Q: The target is peptide deformylase from Parachlamydiaceae, an enzyme that removes the formyl group from new proteins.

Its sequence: MLLSLAYYGNPILRKKAIPIERIDDSIRQLATDMIETMHATNGIGLAANQIGQLLSIFVTCVPIAQDDGTWIDGKDRVFINPKILAYSQEFQVFSEGCLSIPKLFSDVARPESIKIQAMDLDGNVFEETMTGYEATNFMHENDHLNGVLFIDRLHRTERKKIEPILQQIKKKYALKK

The starting minibinder, of 73 residues: QLSEAEKVSAFRKKLEELLEKPGKISKEELRELVNFFQRDFANNDEASALLYRVLRKRRKAMEEEGDLAFFYI

In silico complex, binder last:
């Protein structure tokens, strides 16, 4: 089932998700619906906050860059109760956009690598070291679970510069939920 | 180690070189610049404004060459 997106200005985007204590059929169905919604909206990540549910879950499908400048499809992943255990000291920059803030892209500096812990749909807790674009995608989605948007990661001068664009987006989507 | 004033001067000089350079700012140049900024200048408004000028120059060059991919992440 396709789920409705929350857009910039909706208070739910600023709320913290609550941990998932039990993985039941409702959580499996939610993950399925989020993956379908992510693909239908041409996103490569989607957090539950963005579909109006304050649950600690996000889904990703991060494309893989090729040497020839093309991209190939990634695989769908589900992260339940995600946690970042460690960050690299080195930073990288990628262009970031958000399904909840349409048509706004900006360069964001984030750590190059992270060590994470999460649960899968089978209830298995796992740890993983992520680098590059997948790490940036994970941090972006993990931020959503904490009520943080990528625009909060911009330096103050750039954040101030984009404010008029953000007000236009907020006005445009004020009648959508 | 360099003084605070010497660090700011070195950073500004590096940014100005990249702004005046013909061609595309490489991935390696960007990585070095961003890490220099994050280490020493994260709270400096002037350094931030200059960094974002370099980032915008690079984005524009990538768009003109068709090298930029935009993803909703």

Where does the binder sit?

A: Its tail lies in a cleft lined by target Ile44, Gly97, Tyr133 and His140. Its second and third helices cover the target's strands around Phe91 and Asp107 and a charged stretch from His155 to Lys161. Every structure and binding effect here is computed, not measured.

Q: What comes of methionine in place of binder Phe37, with serine in place of Ala49?

A: Phe37, on the second helix, grazes target His155, and Ala49, on the third, grazes target Thr157. The variant scores below the start, which remains the incumbent, the best design so far. It has no reliable modelled placement, so contacts cannot explain why.

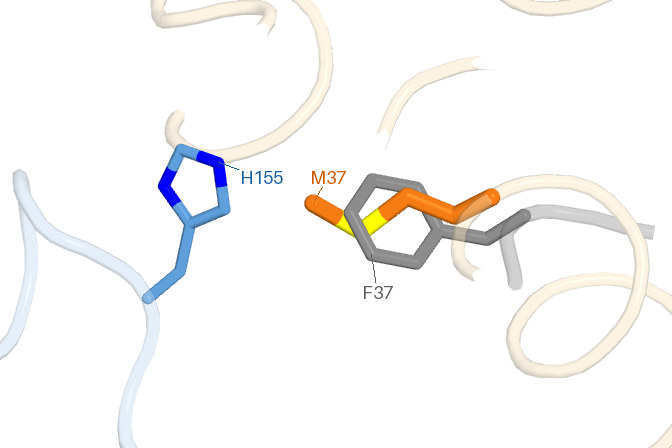
Methionine (orange) in place of binder Phe37 (gray), beside target His155 (blue). Each close-up shows one of several predicted models, with close polar atoms joined by dashes; the description keeps to bonds found in a majority of the models.

Q: And phenylalanine in place of both Tyr52 and Ile73?

A: Tyr52, on the third helix, rests against target Glu158. Ile73 ends the tail among target Ile44, Glu96, Tyr133, Thr136 and His140. The result is a predicted loss, with no dependable bound structure. A ring may crowd the cleft, but either swap could be responsible.

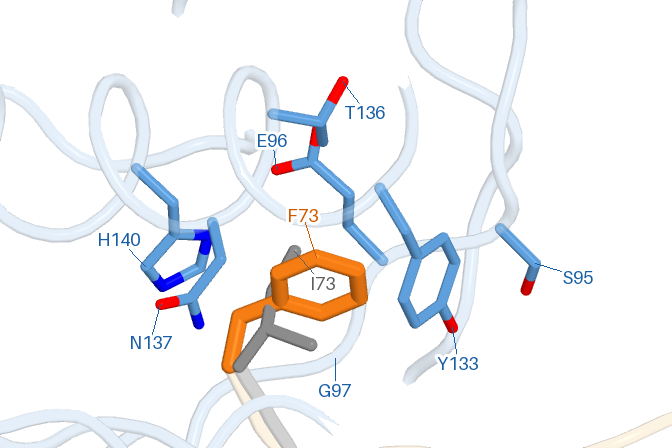
Phenylalanine in place of binder Ile73, near target Glu96, Tyr133 and His140.

Q: What about isoleucine in place of Leu30 and leucine in place of Tyr52?

A: Leu30, on the second helix, touches target Val93, while Tyr52 meets target Glu158. This variant comes out behind in the prediction. Its placement is too uncertain to suggest a cause.

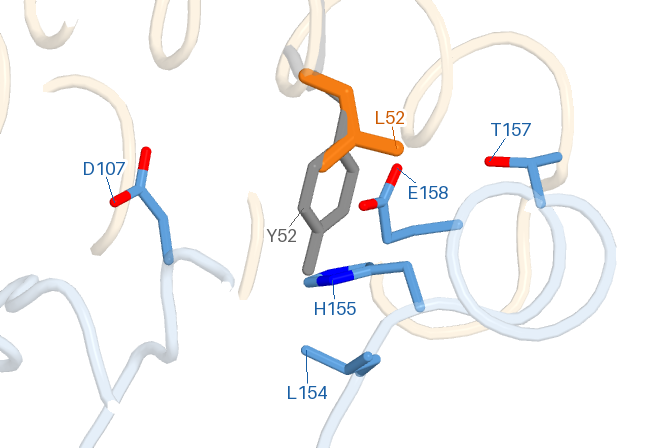
Leucine in place of binder Tyr52, near target Asp107, His155 and Glu158.

Q: Threonine in place of Phe37, with isoleucine in place of Phe71?

A: Phe37 only brushes target His155, but the tail's Phe71 lies against target Ile44, Pro63, Trp71 and Tyr133. The variant scores about level with the start, which stays. Thr37 makes no lasting contact, while Ile71 keeps target Ile44 and adds a backbone hydrogen bond to target Gly97. That bond may offset some lost packing.

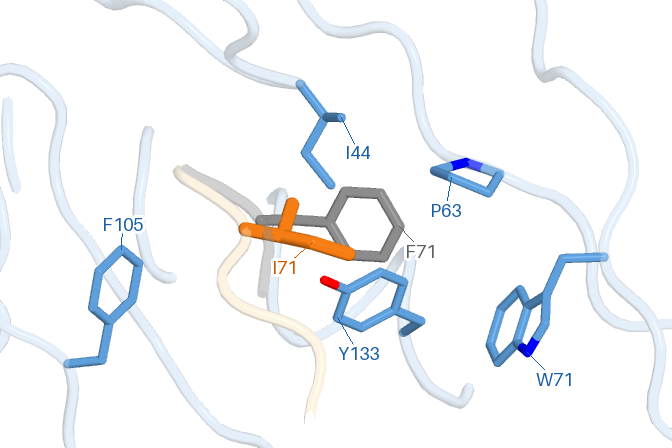
Isoleucine in place of binder Phe71, with target Ile44, Pro63, Trp71 and Tyr133.

Q: How about methionine in place of Gln38 and glutamine in place of Ile73?

A: Gln38, on the second helix, leans on target Phe91. Ile73 occupies the cleft, its backbone bonded to target Gly97 and Asn137. This variant is predicted to bind more tightly and becomes the incumbent. Gln73 keeps those bonds, adds a backbone bond to target Gly45 and hydrogen-bonds to target Tyr133. Met38 offers target Phe91 a greasier partner. Either change could account for the gain.

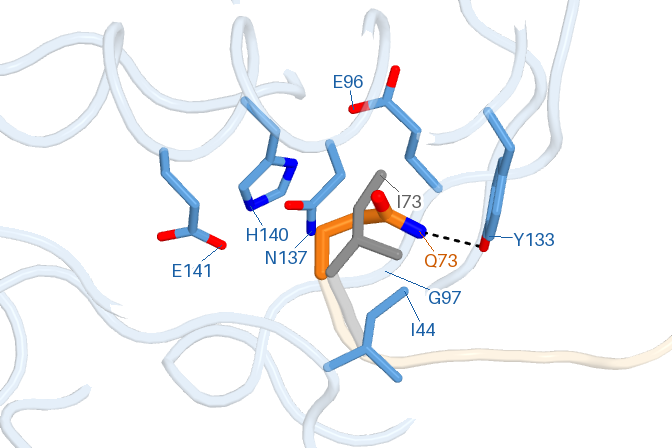
Glutamine in place of binder Ile73, among target Gly97, Tyr133, Asn137 and His140.

Q: And alanine in place of Ser48, with glutamate in place of Phe70?

A: Ser48, on the third helix, hydrogen-bonds to target His155 and Thr157, and the tail's Phe70 touches target Phe105. The predicted gain is large, and both swaps carry forward. Ala48 still nestles against target His155, while Glu70 keeps target Phe105 and hydrogen-bonds to target Ser95. That bond may help, as may alanine's preference for helices, but their shares are unknown.

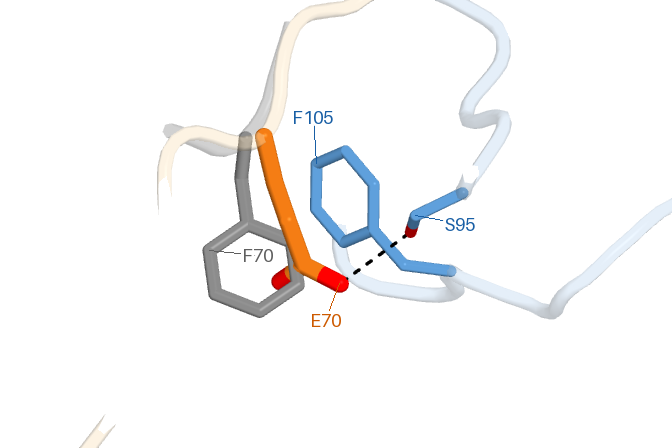
Glutamate in place of binder Phe70, beside target Ser95 and Phe105.

Q: What of glutamate in place of Ala49 and phenylalanine in place of Tyr52?

A: Ala49 hardly reaches target Thr157, and Tyr52 now touches target His155 and Glu158. The pair comes out ahead in the prediction and is kept. Glu49 forms a salt bridge with target Lys161, despite the like charge of target Glu158 nearby. Phe52 adds contact with target Asp107. Both plausibly help, and the earlier double-phenylalanine loss now points more toward position 73.

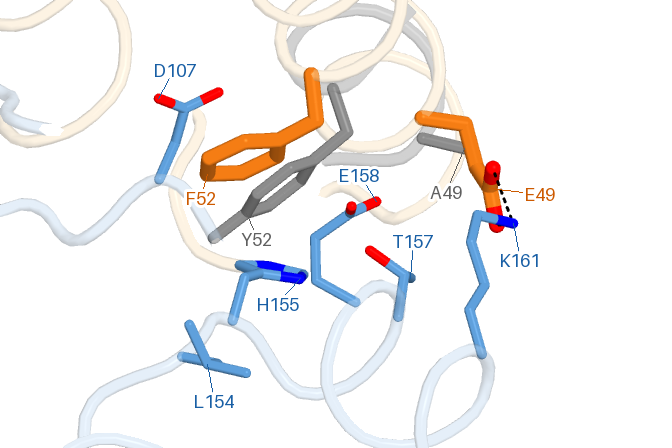
Phenylalanine in place of binder Tyr52 and glutamate in place of Ala49, with target Asp107, His155, Glu158 and Lys161.

Q: Glutamine in place of Arg56, with phenylalanine in place of Tyr72?

A: Arg56, on the third helix, pairs with target Glu158. The tail's Tyr72 lies along target Gly97, Cys98, Leu99 and Phe105 and hydrogen-bonds to the backbone of target Lys103. The variant is predicted to bind more weakly. Phe72 keeps the packing but lacks the bonding hydroxyl, and Gln56 merely skims target Asp107. Either missing polar link could matter.

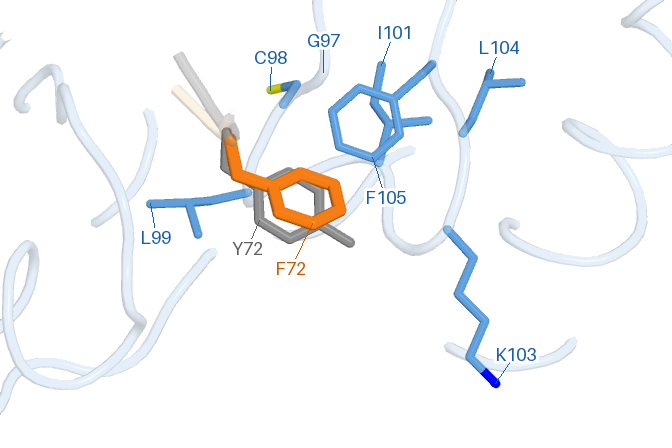
Phenylalanine in place of binder Tyr72, with target Leu99, Lys103 and Phe105.

Q: What happens with asparagine in place of Asp45 and glutamine in place of Ala48?

A: Asp45, early in the third helix, makes a salt bridge with target Arg156, and Ala48 sits against target His155. This variant scores far below the incumbent. Asn45 reduces the bridge to a hydrogen bond, and Gln48 scarcely meets the histidine, which also loses its bond to binder Ala42. Lost charge and added bulk may both loosen this patch.

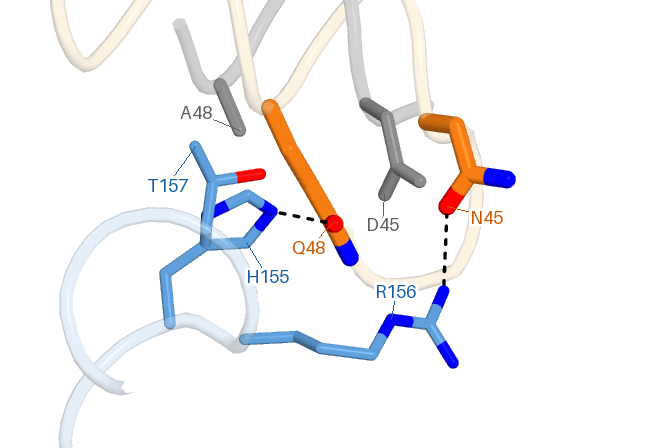
Asparagine in place of binder Asp45 and glutamine in place of Ala48, by target His155, Arg156 and Thr157.

Q: And lysine in place of Arg31, with methionine in place of Arg59?

A: Both arginines form salt bridges, Arg31 from the second helix to target Glu112 and Arg59 from the third to target Asp107. The variant is predicted to bind worse. Lys31 preserves its bridge, whereas Met59 only touches target Ser95, so the missing charge at 59 seems the likelier cause.

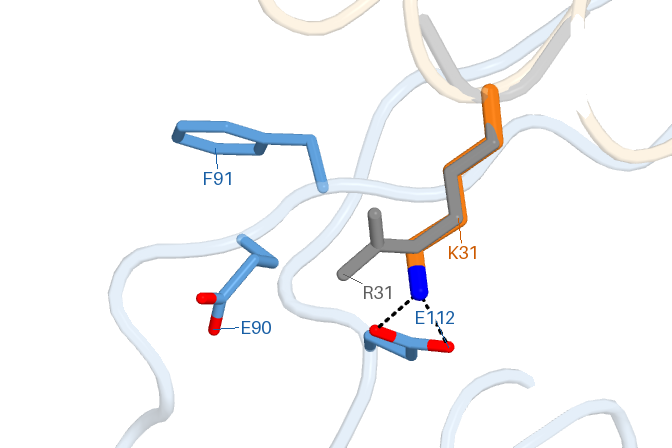
Lysine in place of binder Arg31, near target Glu90, Phe91 and Glu112.

Q: How do glutamate in place of Asp45 and glutamine in place of Tyr72 fare?

A: Asp45 pairs with target Arg156, and Tyr72 lines the cleft, bonded to target Lys103. The swaps bring a predicted loss. Glu45 touches target Thr157 but loses the bridge, suggesting that length matters as well as charge. Gln72 bonds to the backbone of target Cys98 instead, and may fill the space less well than a ring.

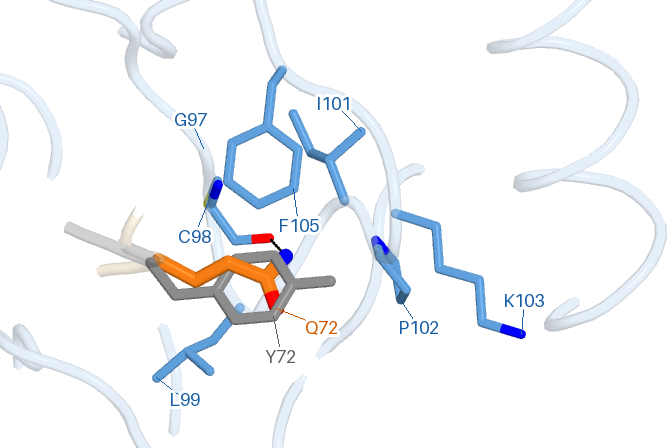
Glutamine in place of binder Tyr72, with target Cys98, Lys103 and Phe105.

Q: Isoleucine in place of Phe52, with arginine in place of Leu55?

A: Phe52 spans target Asp107, His155 and Glu158, and Leu55, a helical turn away, touches the same aspartate. The variant falls far behind in the prediction. Ile52 retains only target Glu158. Arg55 bonds to the backbone of target Asp107 and bridges to that glutamate, but binder Arg56 loses its own bridge there. Packing seems to be sacrificed while one salt bridge merely replaces another.

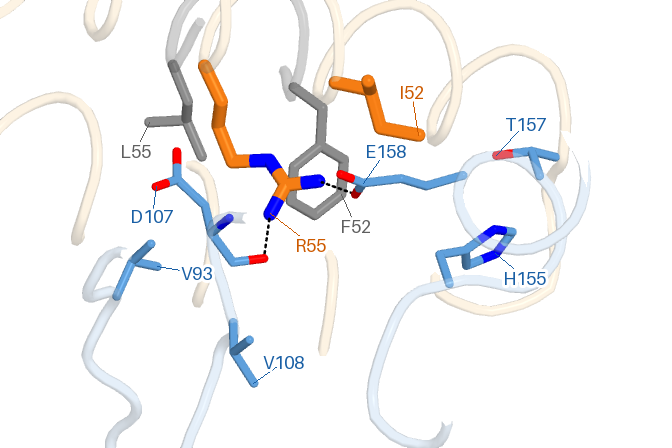
Isoleucine in place of binder Phe52 and arginine in place of Leu55, near target Asp107, His155 and Glu158.

Q: What about lysine in place of Arg31, now with leucine in place of Glu70?

A: Arg31 pairs with target Glu112, and Glu70 meets target Ser95 and Phe105. Predicted binding is about unchanged, and the incumbent stays. Lys31 holds the bridge, while Leu70 keeps only target Phe105. Unless the effects cancel, the serine bond matters little, which hints that Ala48 contributes to the earlier large gain.

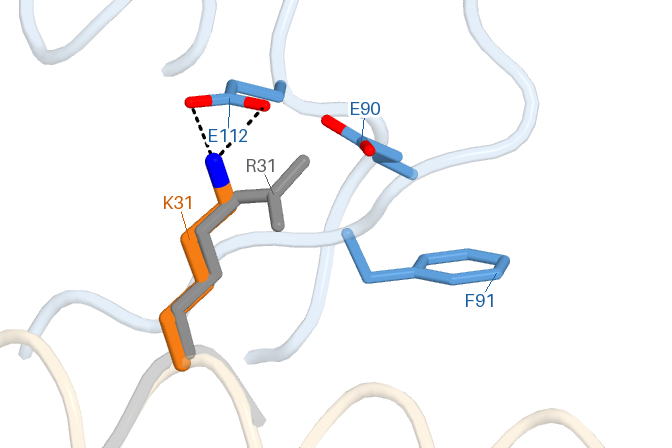
Lysine in place of binder Arg31, shown with target Glu90, Phe91 and Glu112.

Q: And alanine in place of Phe41, with valine in place of Leu55?

A: Phe41, on the second helix, has no consistent target contact, and Leu55 touches target Asp107. The variant scores above the incumbent and replaces it. Ala41 stays clear of the target, Val55 meets target Val93, and binder Val34 and Met38 gain target Gln92 and Ala109, respectively. Smaller side chains may let the helices settle onto the strands.

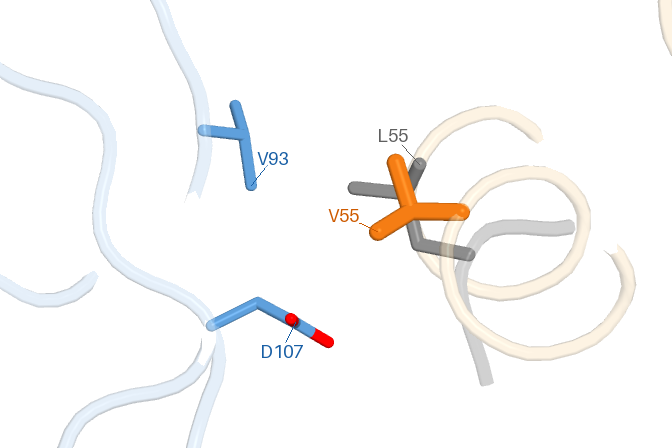
Valine in place of binder Leu55, with target Val93 and Asp107.

Q: Leucine in place of Ile25, with glutamine in place of Asn35?

A: Ile25 lies in a loop with no stable target contact. Asn35, on the second helix, touches target Glu90 and Phe91, bonding to the latter's backbone. The predicted loss is large. Gln35 makes the same contacts and Leu25 gains none, so the contacts leave this unexplained.

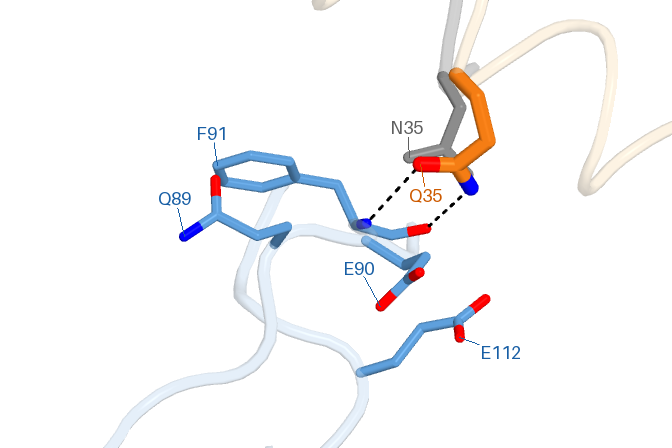
Glutamine in place of binder Asn35, beside target Glu90 and Phe91.

Q: Which design is best overall?

A: The one carrying Met38, Ala41, Ala48, Glu49, Phe52, Val55, Glu70 and Gln73. It is predicted to bind far better than the start, with a confidently modelled interface.

Its sequence: QLSEAEKVSAFRKKLEELLEKPGKISKEELRELVNFFMRDAANNDEAAELLFRVVRKRRKAMEEEGDLAEFYQ

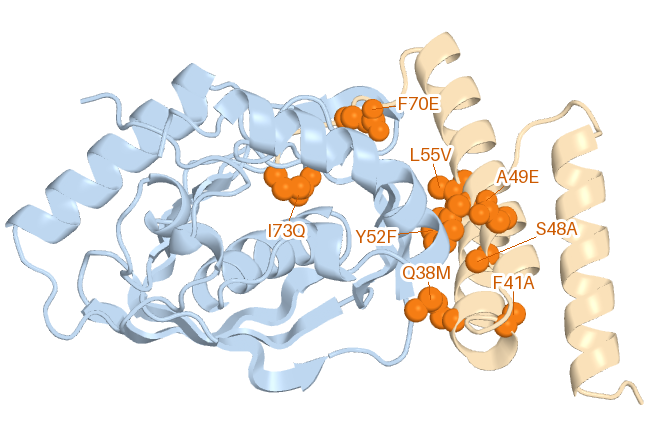
The final complex, with the target pale blue, the binder pale orange and the side chains that differ from the start as orange spheres.

Q: So what does this target want from a binder?

A: The predictions favor a tail whose backbone bonds to target Ile44, Gly45, Gly97 and Asn137, with tyrosine at binder position 72 and glutamine at 73 adding side-chain hydrogen bonds. Positions 70 and 71 appear more tolerant.

On the helices, they favor complementary charges: a positive residue at 31 for target Glu112, Asp45 for target Arg156, Glu49 for target Lys161, and Arg56 and Arg59 for target Glu158 and Asp107. Nonpolar packing comes from Met38 on target Phe91, compact Val34 and Val55 on target Val93, and small Ala48 and aromatic Phe52 on target His155.

They argue against removing those salt bridges, lengthening Asp45, adding bulk at 48, putting a ring at 73, or losing the ring at 52 or the hydroxyl at 72. Keeping binder Ile25 and Asn35 also looks prudent. Since the swaps all come in pairs, each single-position preference remains an inference.